The binder covers a patch of an RsmD-family RNA methyltransferase from Solidesulfovibrio where several strands, their connecting loops and part of a helix come together. Aliphatic and aromatic side chains lie here among charged and polar groups, offering a nanobody both packing surfaces and hydrogen-bond partners.

Target sequence: MRIIGGRLGGRVIKVIDSPGLRPATGRVREALFSMLAARGALFHGARVLDCYAGAGSVGIEALSRGAGKAVFIERSPAVAKVLKENLRGLGLGPDVAQVVEADVVKALGRLSGGYFDLIAIDPPYGQDLLPPTLAKIAALDLIAPGGIVVAEIEAGLDLPETAVPPVFDCLTDRTYGQTRIILWTPRNPASPSTPEPSIP

Starting nanobody: QVQLQESGGGLVQAGGSLRLSCAASGSISSFAIMDWDRQAPGKQRELVATIYGGGLTFYADSVKGRFTISRDNAKNTVYLQMNSLKPEDTAVYYCNAVLAKGRGSPDEYWGQGTQVTVSS

Folding the sequences together gives this model.
């Protein structure tokens, strides 16, 4: 897998369990980072949480594009080893990239405060992990004001309204082939009577 | 403005223990991250341990299993318990705290440091 943009653009990272749909994965990642850049989410010192980090493609891309720090949560020791090798090979030390080998929902329960500017959620399919992950992020107030929460899910998955905490306003909900990308931002607590504009 | 003051450093023999404290002049309950860093003579400053809000911790490989970071929000203090000390742990130890605010760079605070010397 190739890093798309930023100071590490063109560098190659290892991936695990990579099916033959590489072009679609690259297109989705490019679309994601274009949407984030348009909203100013990627710039200078941004603090990133990569839930279900895998080989680290989202958190690494964010660091390449100017994020100041990324926390990667990955429960699998074998996958975390590949992630750490990728970080080491790119010269990304623990001062900017920290790997937490833990279950995501448990690790989130041990975080608090509005520290992160970007939280990425790409859970494994078929385990219904997105709703409890969103609920923890909201309950612990982990996303900073004006920050962005990103979910990457199957295009055909029905996400009922009750699965999204009401504190989160949807900014974008788009499908790219078989992948759906949804961006949310936390609603300002001081503005309960005026809804945020929807993205058409 | 938050000020951080480290204490608890000193001279100790290899295999010994020390407990560092980092006292804050204001409430630390809003800090998302508190770190211990160290700088040995002639080397770059390196991260030793991190504690996040809610108690999640991270340790550098060189200290894992020997050092424990903790925080006491009621006392506005972060601790580093250092066990099984080695001469390689000799350094000035610095406390760092990050206050999460809105977008942009967070407010970051550093202490003045405390010397730890481990004799063989």
């Amino acid at each position: 897998m190739r890093i798309i943009g930023g100071r590490l653009g063109g560098r190659v990272i290892k991936v695990i369990d990579s099916p033959g749909l590489r072009p679609a994965t690259g297109r989705v990642r490019e679309a994601l980072f274009s949407m984030l850049a348009a909203r100013g989410a990627l710039f200078h010192g941004a603090r990133v949480l990569d839930c279900y980090a895998g080989a680290g493609s989202v958190g690494i891309e964010a660091l390449s594009r100017g994020a100041g720090k990324a926390v990667f949560i990955e429960r699998s020791p074998a996958v975390a080893k590949v992630l750490k090798e990728n970080l080491r090979g790119l010269g990304l030390g623990p001062d900017v990239a920290q790997v937490v080998e833990a279950d995501v929902v448990k690790a989130l329960g041990r975080l608090s405060g509005g520290y992160f500017d970007l939280i990425a959620i790409d859970p494994p399919y078929g385990q219904d992990l997105l709703p409890p992950t969103l609920a923890k992020i909201a309950a612990l107030d982990l996303i900073a004001p004006g920050g962005i929460v990103v979910a990457e899910i199957e295009a055909g998955l029905d996400l009922p309204e009750t699965a999204v905490p009401p504190v989160f306003d949807c900014l974008t909900d788009r499908t790219y082939g078989q992948t759906r990308i949804i961006l949310w931002t936390p609603r300002n607590p001081a503005s309960p009577s005026t809804p945020e504009p929807s993205i058409p | 403005q938050v000020q951080l003051q480290e204490s608890g450093g000193g001279l100790v023999q290899a295999g010994g223990s020390l407990r560092l404290s980092c006292a804050a002049s204001g409430s630390i309950s809003s800090f998302a991250i508190m770190d211990w860093d160290r700088q040995a003579p002639g080397k770059q400053r390196e991260l030793v341990a991190t504690i996040y809000g809610g108690g999640l911790t991270f340790y550098a490989d060189s200290v894992k299993g020997r050092f424990t970071i903790s925080r006491d929000n009621a006392k506005n203090t972060v601790y580093l318990q250092m066990n099984s000390l080695k001469p390689e742990d000799t350094a000035v130890y610095y406390c760092n705290a990050v206050l999460a605010k809105g977008r942009g760079s967070p407010d970051e605070y550093w202490g003045q440091g405390t010397q730890v010397t481990v004799s063989s």

All structures and binding effects here are model predictions, and experiments might show otherwise. Residues are numbered sequentially along each chain, without an antibody numbering scheme.

At the start, the nanobody's CDR1 rests on the target's Tyr115, CDR2 spans the region from Gln98 to Arg110 and Leu111, and CDR3 reaches Arg47. Each candidate is made from, and compared with, the parent, meaning the best design so far. Mutated positions always belong to the binder.

## Candidate 1

Leu99 to Arg changes a CDR3 residue with no steady target contact. From what the model says, it likely enhances binding. The arginine finds no steady partner either, so the contacts do not explain the gain. This candidate becomes the parent.

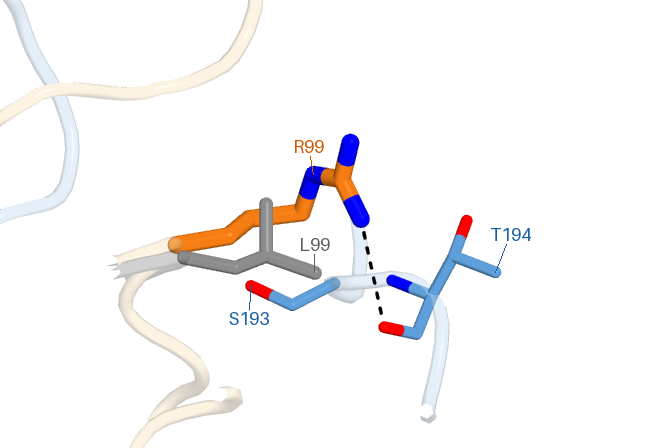
Leu99 to Arg near the target's Ser193 and Thr194, with the old side chain gray, the new one orange and target residues blue. Each close-up shows one of several predicted models, with close polar atoms joined by dashes; a bond that most other predictions lack is treated as absent in the text.

## Candidate 2

Ser105 to Asn, Pro106 to Gln and Glu108 to Asp alter CDR3, where only the proline of the three holds a contact, against the target's Arg47. Applied to this binder, they are predicted to yield much looser binding. The model cannot place the candidate with confidence. A changed loop shape may be responsible, but no single mutation can be blamed.

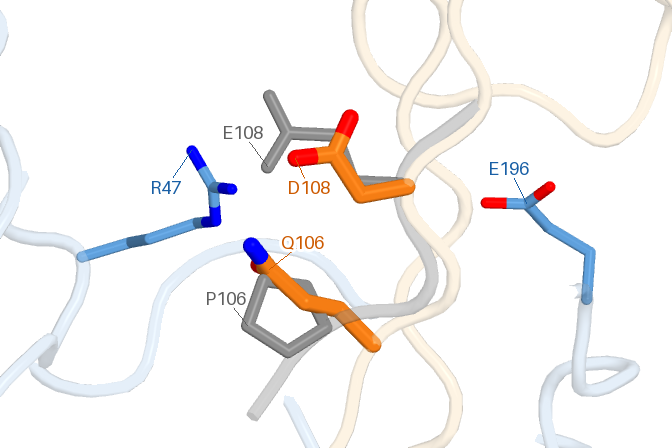
Pro106 to Gln and Glu108 to Asp, overlaid on the parent's pose, with the target's Arg47 and Glu196.

## Candidate 3

Ile33 to Val shortens a CDR1 side chain lying against the target's Lys69 and Tyr115, while Lys101 to Leu replaces a CDR3 residue without a steady partner. The computed verdict is probably a better binder.

Val33 keeps Tyr115 but leaves Lys69, and Leu101 makes no steady contact. The binder's Tyr52 now hydrogen-bonds to Lys69, its Ala32 backbone bonds to Ser112, and its Leu47 meets Asp95, although its Arg103 loses a bond to the Gly146 backbone. The smaller valine may let Lys69 turn toward the tyrosine, but the two mutations' contributions cannot be separated. Both are carried forward.

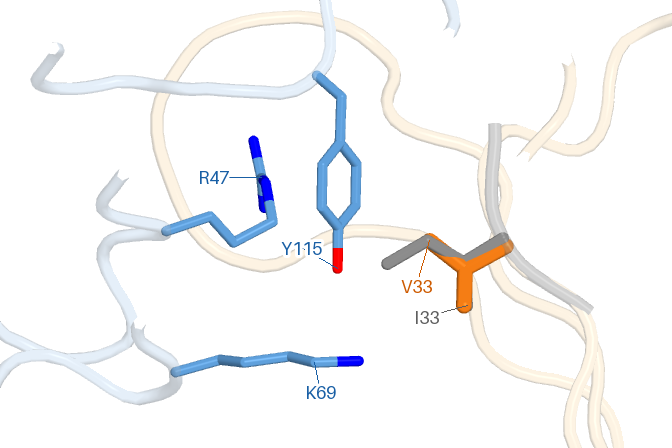
Ile33 to Val with the target's Arg47, Lys69 and Tyr115.

## Candidate 4

Pro106 to Gln and Glu108 to Asp return without the change at 105. In this parent, the proline only grazes the target's Arg47 and the glutamate has no steady contact. The model suggests that the pair greatly diminishes binding. Again no reliable pose emerges, so Asn105 is not needed for such a loss. Removing proline's backbone constraint may unsettle this version of the loop.

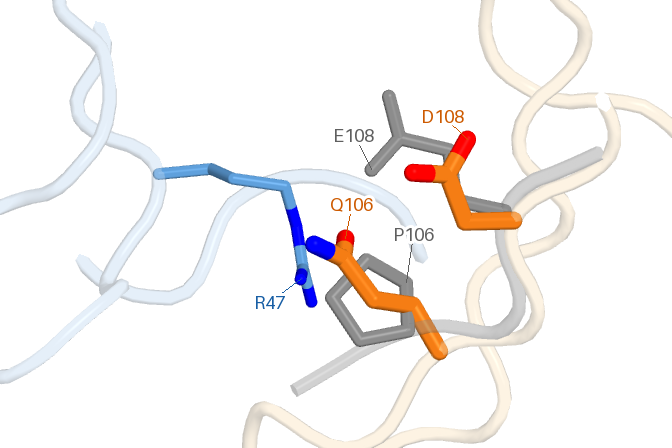
Pro106 to Gln and Glu108 to Asp, overlaid on the parent's pose, with the target's Arg47.

## Candidate 5

Pro106 to Gln and Glu108 to Asp are now joined by Asp107 to Tyr, at another CDR3 position lacking steady contact. Together they are expected to yield a tighter binder.

Gln106 and the backbone of the binder's Ser105 hydrogen-bond to the target's Arg47, while the backbones of its Arg103 and Gly104 bond to the target's Asp117. The binder's Gly102 gives up its bond to Arg47, and its Leu47 leaves Asp95.

Tyr107 is the only difference from candidate 4, yet neither it nor Asp108 steadily touches the target. It presumably acts through the loop, perhaps by removing one of two adjacent negative charges and favoring a shape that presents the glutamine's amide to Arg47. All three mutations enter the parent.

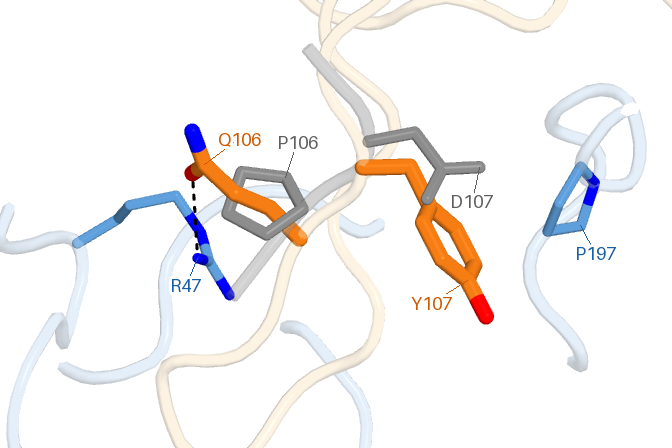
Pro106 to Gln and Asp107 to Tyr with the target's Arg47 and Pro197.

## Candidate 6

Val33 to Tyr enlarges the CDR1 residue resting on the target's Tyr115. The prediction is a much worse binder. The nanobody adopts a different pose, with Tyr33 against the target's Lys136 and Leu140. The original site accommodates isoleucine or valine but apparently lacks room for an aromatic ring.

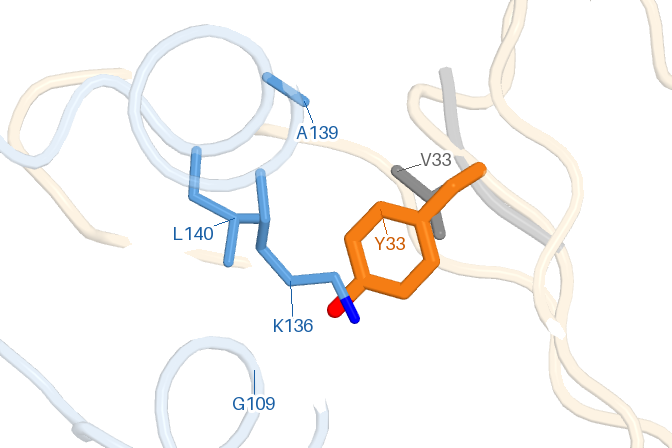
Val33 to Tyr, with the parent overlaid on the candidate's pose, near the target's Lys136, Ala139 and Leu140.

## Candidate 7

Ser30 to Leu in CDR1 accompanies Ala100 to Glu and Tyr109 to Asn in CDR3. Only the alanine has steady contacts, with the target's Arg47 and Tyr115. According to the model, the set likely weakens binding severely. No dependable pose is found. Glutamate could in principle pair with Arg47, but may be too long for this spot and would lie near the target's Asp117. The other mutations may also contribute.

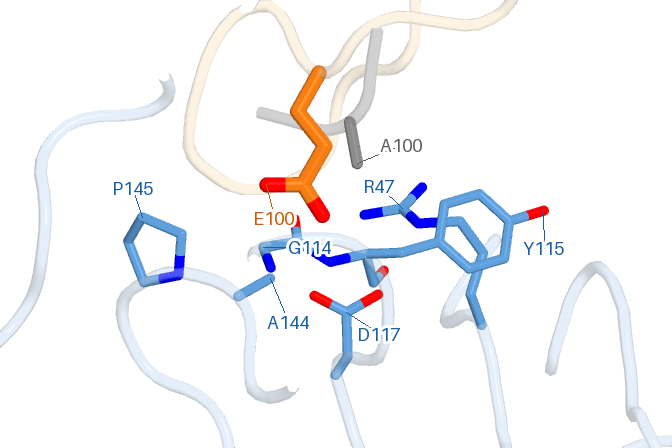
Ala100 to Glu, overlaid on the parent's pose, with the target's Arg47, Tyr115 and Asp117.

## Candidate 8

Leu101 to Phe replaces a CDR3 side chain that just brushes the target's Arg47. It yields a binder predicted to be about equivalent to the parent. The ring touches Arg47 just as lightly, suggesting that extra hydrophobic surface finds little to cover here. The parent keeps its leucine.

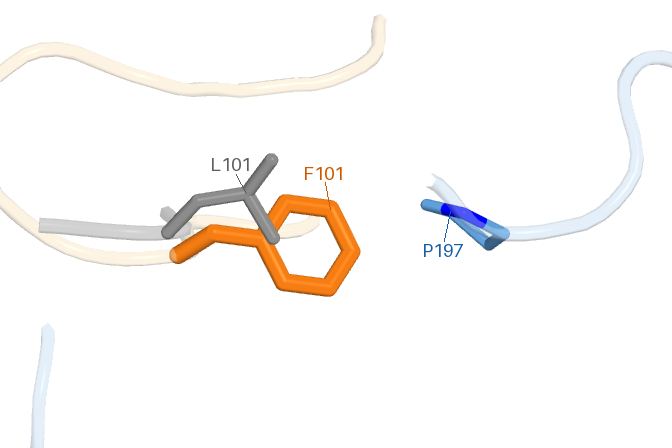
Leu101 to Phe near the target's Pro197.

## Candidate 9

Gly102 to Arg and Arg103 to Ile alter the middle of CDR3. The glycine skims the target's Arg47, Asp117, Ala144 and Pro145, while the arginine lies against Phe43 and bonds through its backbone to Asp117. The computed result is probably a far worse binder, and its placement is uncertain. A side chain at 102 may crowd the surface, and a branched isoleucine may not reproduce arginine's long reach.

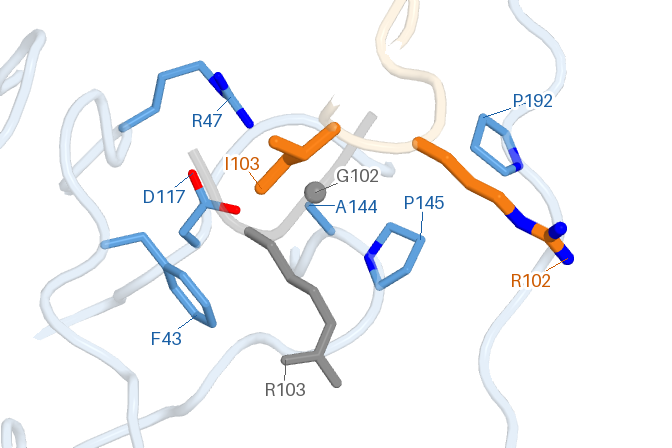
Gly102 to Arg and Arg103 to Ile, overlaid on the parent's pose, with the target's Phe43, Arg47 and Asp117.

## Candidate 10

Ser27 to Thr changes a CDR1 position without steady contact, and Leu56 to Tyr changes a CDR2 residue that sits against the target's Val100, Arg110 and Leu111 and shares a backbone bond with Arg110. The model indicates that the pair sharply diminishes binding.

Thr27 remains free of steady contacts and Tyr56 retains the leucine's partners, but the pose shifts and the binder's Gly55 loses its backbone-to-backbone bond with Arg110. An unfavorable approach of the binder's Lys64 to the target's Lys84 also disappears, evidently without compensating. The larger ring plausibly pushes CDR2 out of register, though it is not tested alone.

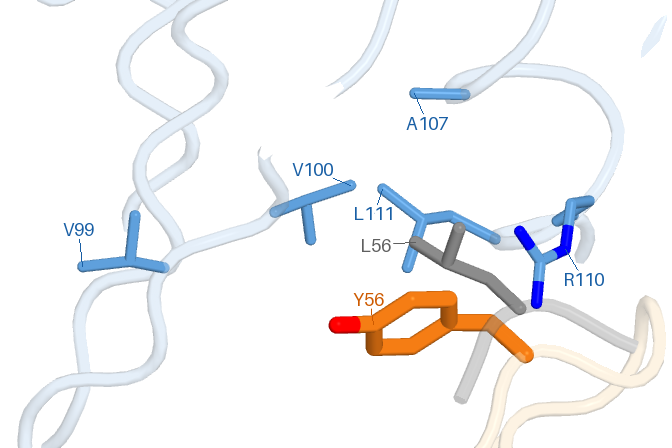
Leu56 to Tyr with the target's Val100, Arg110 and Leu111.

## Candidate 11

Gly53 to Lys and Gly54 to Ser add side chains to the CDR2 turn. Gly53 lightly touches the target's Ser112, and Gly54 bonds to the backbone of Arg110. Applied to this binder, they are expected to loosen binding greatly. The model settles on no convincing pose. Glycine permits close approach and unusual backbone angles, and this turn may need both.

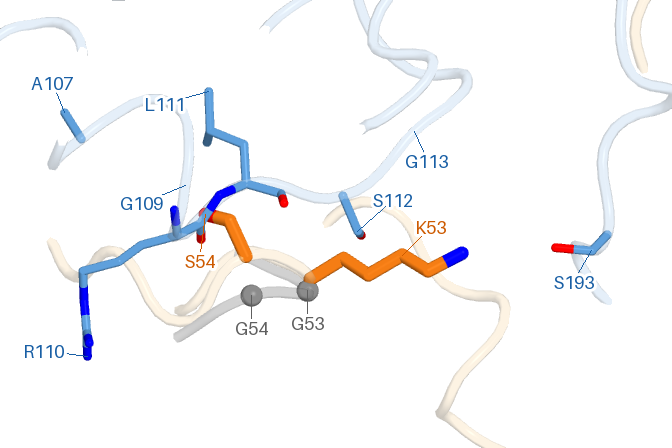
Gly53 to Lys and Gly54 to Ser, overlaid on the parent's pose, with the target's Arg110, Leu111 and Ser112.

## Candidate 12

Ser30 to Asn, Tyr52 to Thr and Gly104 to Leu affect all three CDRs. Ser30 has no steady partner. Tyr52 hydrogen-bonds to the target's Lys69 and Gln98 and covers Val71 and Leu111, while the Gly104 backbone bonds to Asp117. The forecast is a much worse binder, with no trustworthy pose. Threonine keeps a hydroxyl but lacks tyrosine's reach and ring, a plausible cause, although Leu104 could also distort CDR3.

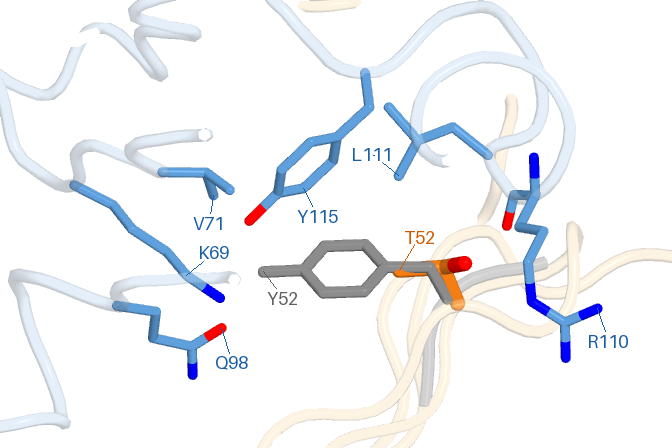
Tyr52 to Thr, overlaid on the parent's pose, with the target's Lys69, Val71, Gln98 and Leu111.

## Candidate 13

Phe58 to Leu shrinks a CDR2 side chain lying on the target's Pro94 and Gln98. Gly104 to Asp and Ser105 to Glu replace residues whose backbones bond to the target's Asp117 and Arg47, respectively. From what the model says, these likely cause a large loss of binding.

The pose shifts, Leu58 retains only Gln98, and neither acidic residue holds a contact. The binder's Tyr52 loses Lys69 and Val71, and its Gly55 loses the bond to the Arg110 backbone. Reduced packing and repulsion from Asp117 may both contribute.

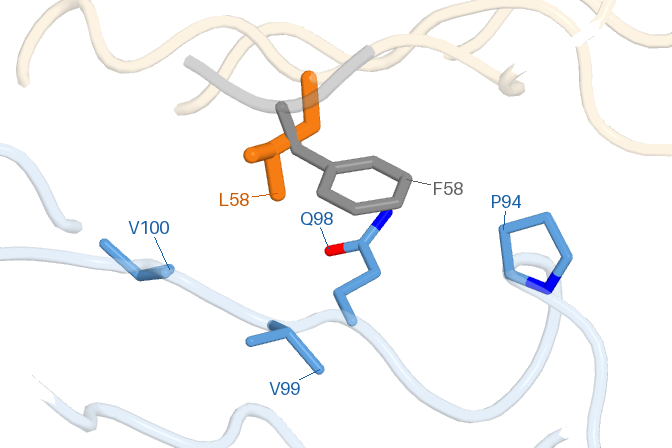
Phe58 to Leu with the target's Pro94, Gln98 and Val100.

## Candidate 14

Phe58 to Lys replaces the ring over the target's Pro94 and Gln98, and Gly102 to Leu adds bulk where CDR3 skims Arg47, Asp117, Ala144 and Pro145. The pair is predicted to yield a far looser binder. Its position on the target is unresolved. Lysine offers no flat face to the proline, and leucine may not fit at 102, so either could be responsible.

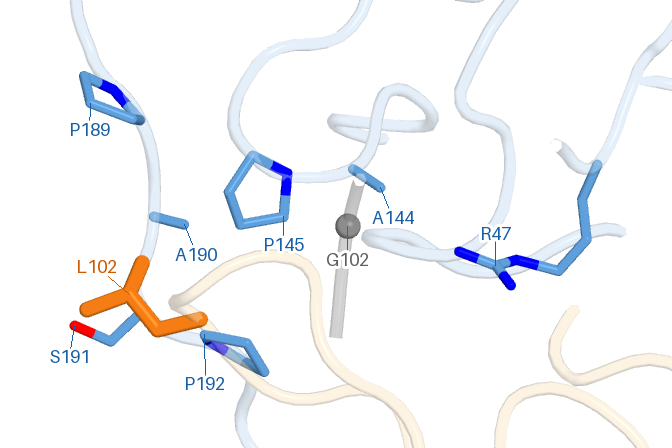
Gly102 to Leu, overlaid on the parent's pose, with the target's Arg47, Ala144 and Pro145.

## Candidate 15

Ala100 to Gln, Gly102 to Asn and Arg103 to Val change the CDR3 stretch that contacts the target's Tyr115, Arg47, Asp117 and Phe43. The computed verdict is probably a much worse binder. No credible pose results. With uncharged replacements at 100 and 102, crowding is an explanation that also fits the earlier candidates, though the loss of Arg103 confounds it.

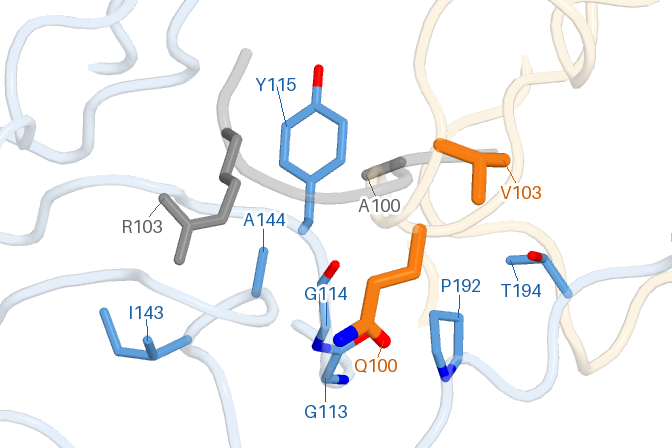
Ala100 to Gln and Arg103 to Val, overlaid on the parent's pose, with the target's Tyr115 and Ala144.

## What the target asks of a binder

Candidate 5 is the best design overall, with a confidently modelled interface and predicted binding far better than the start. It carries Ile33 to Val, Leu99 to Arg, Lys101 to Leu, Pro106 to Gln, Asp107 to Tyr and Glu108 to Asp. In this complex its Arg99 rests against the target's Glu196.

Final nanobody: QVQLQESGGGLVQAGGSLRLSCAASGSISSFAVMDWDRQAPGKQRELVATIYGGGLTFYADSVKGRFTISRDNAKNTVYLQMNSLKPEDTAVYYCNAVRALGRGSQYDYWGQGTQVTVSS

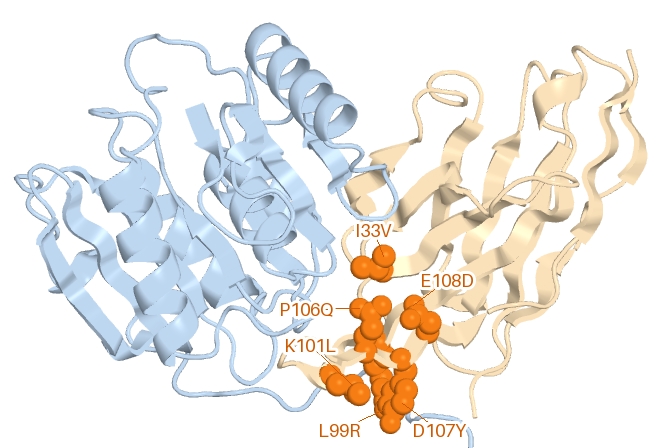
The final complex, with the target pale blue, the binder pale orange and side chains that differ from the start as orange spheres.

The predictions favor compact side chains at binder positions 32, 33 and 100, around the target's Tyr115. In CDR2 they favor Thr50 and Tyr52 as partners for the target's Gln98, with the tyrosine also reaching Lys69. They also favor a glycine turn at 53 to 55 against Arg110, leucine at 56 against Val100 and Leu111, and an aromatic ring at 58 over Pro94.

In CDR3, the favored loop keeps glycine at 102 and 104, lays Arg103 on the target's Phe43, and offers backbone groups to Asp117 and Arg47. Gln106 adds a bond to Arg47, but is favored only in the candidate that also carries Tyr107. Position 101 accepts leucine or phenylalanine.

The predictions argue against an aromatic ring at 33, added bulk at 56, 100 or the glycines, acidic residues at 104 and 105, and loss of the rings at 52 and 58. Only the first of these cautions rests on an isolated mutation, and the others are inferred from combinations.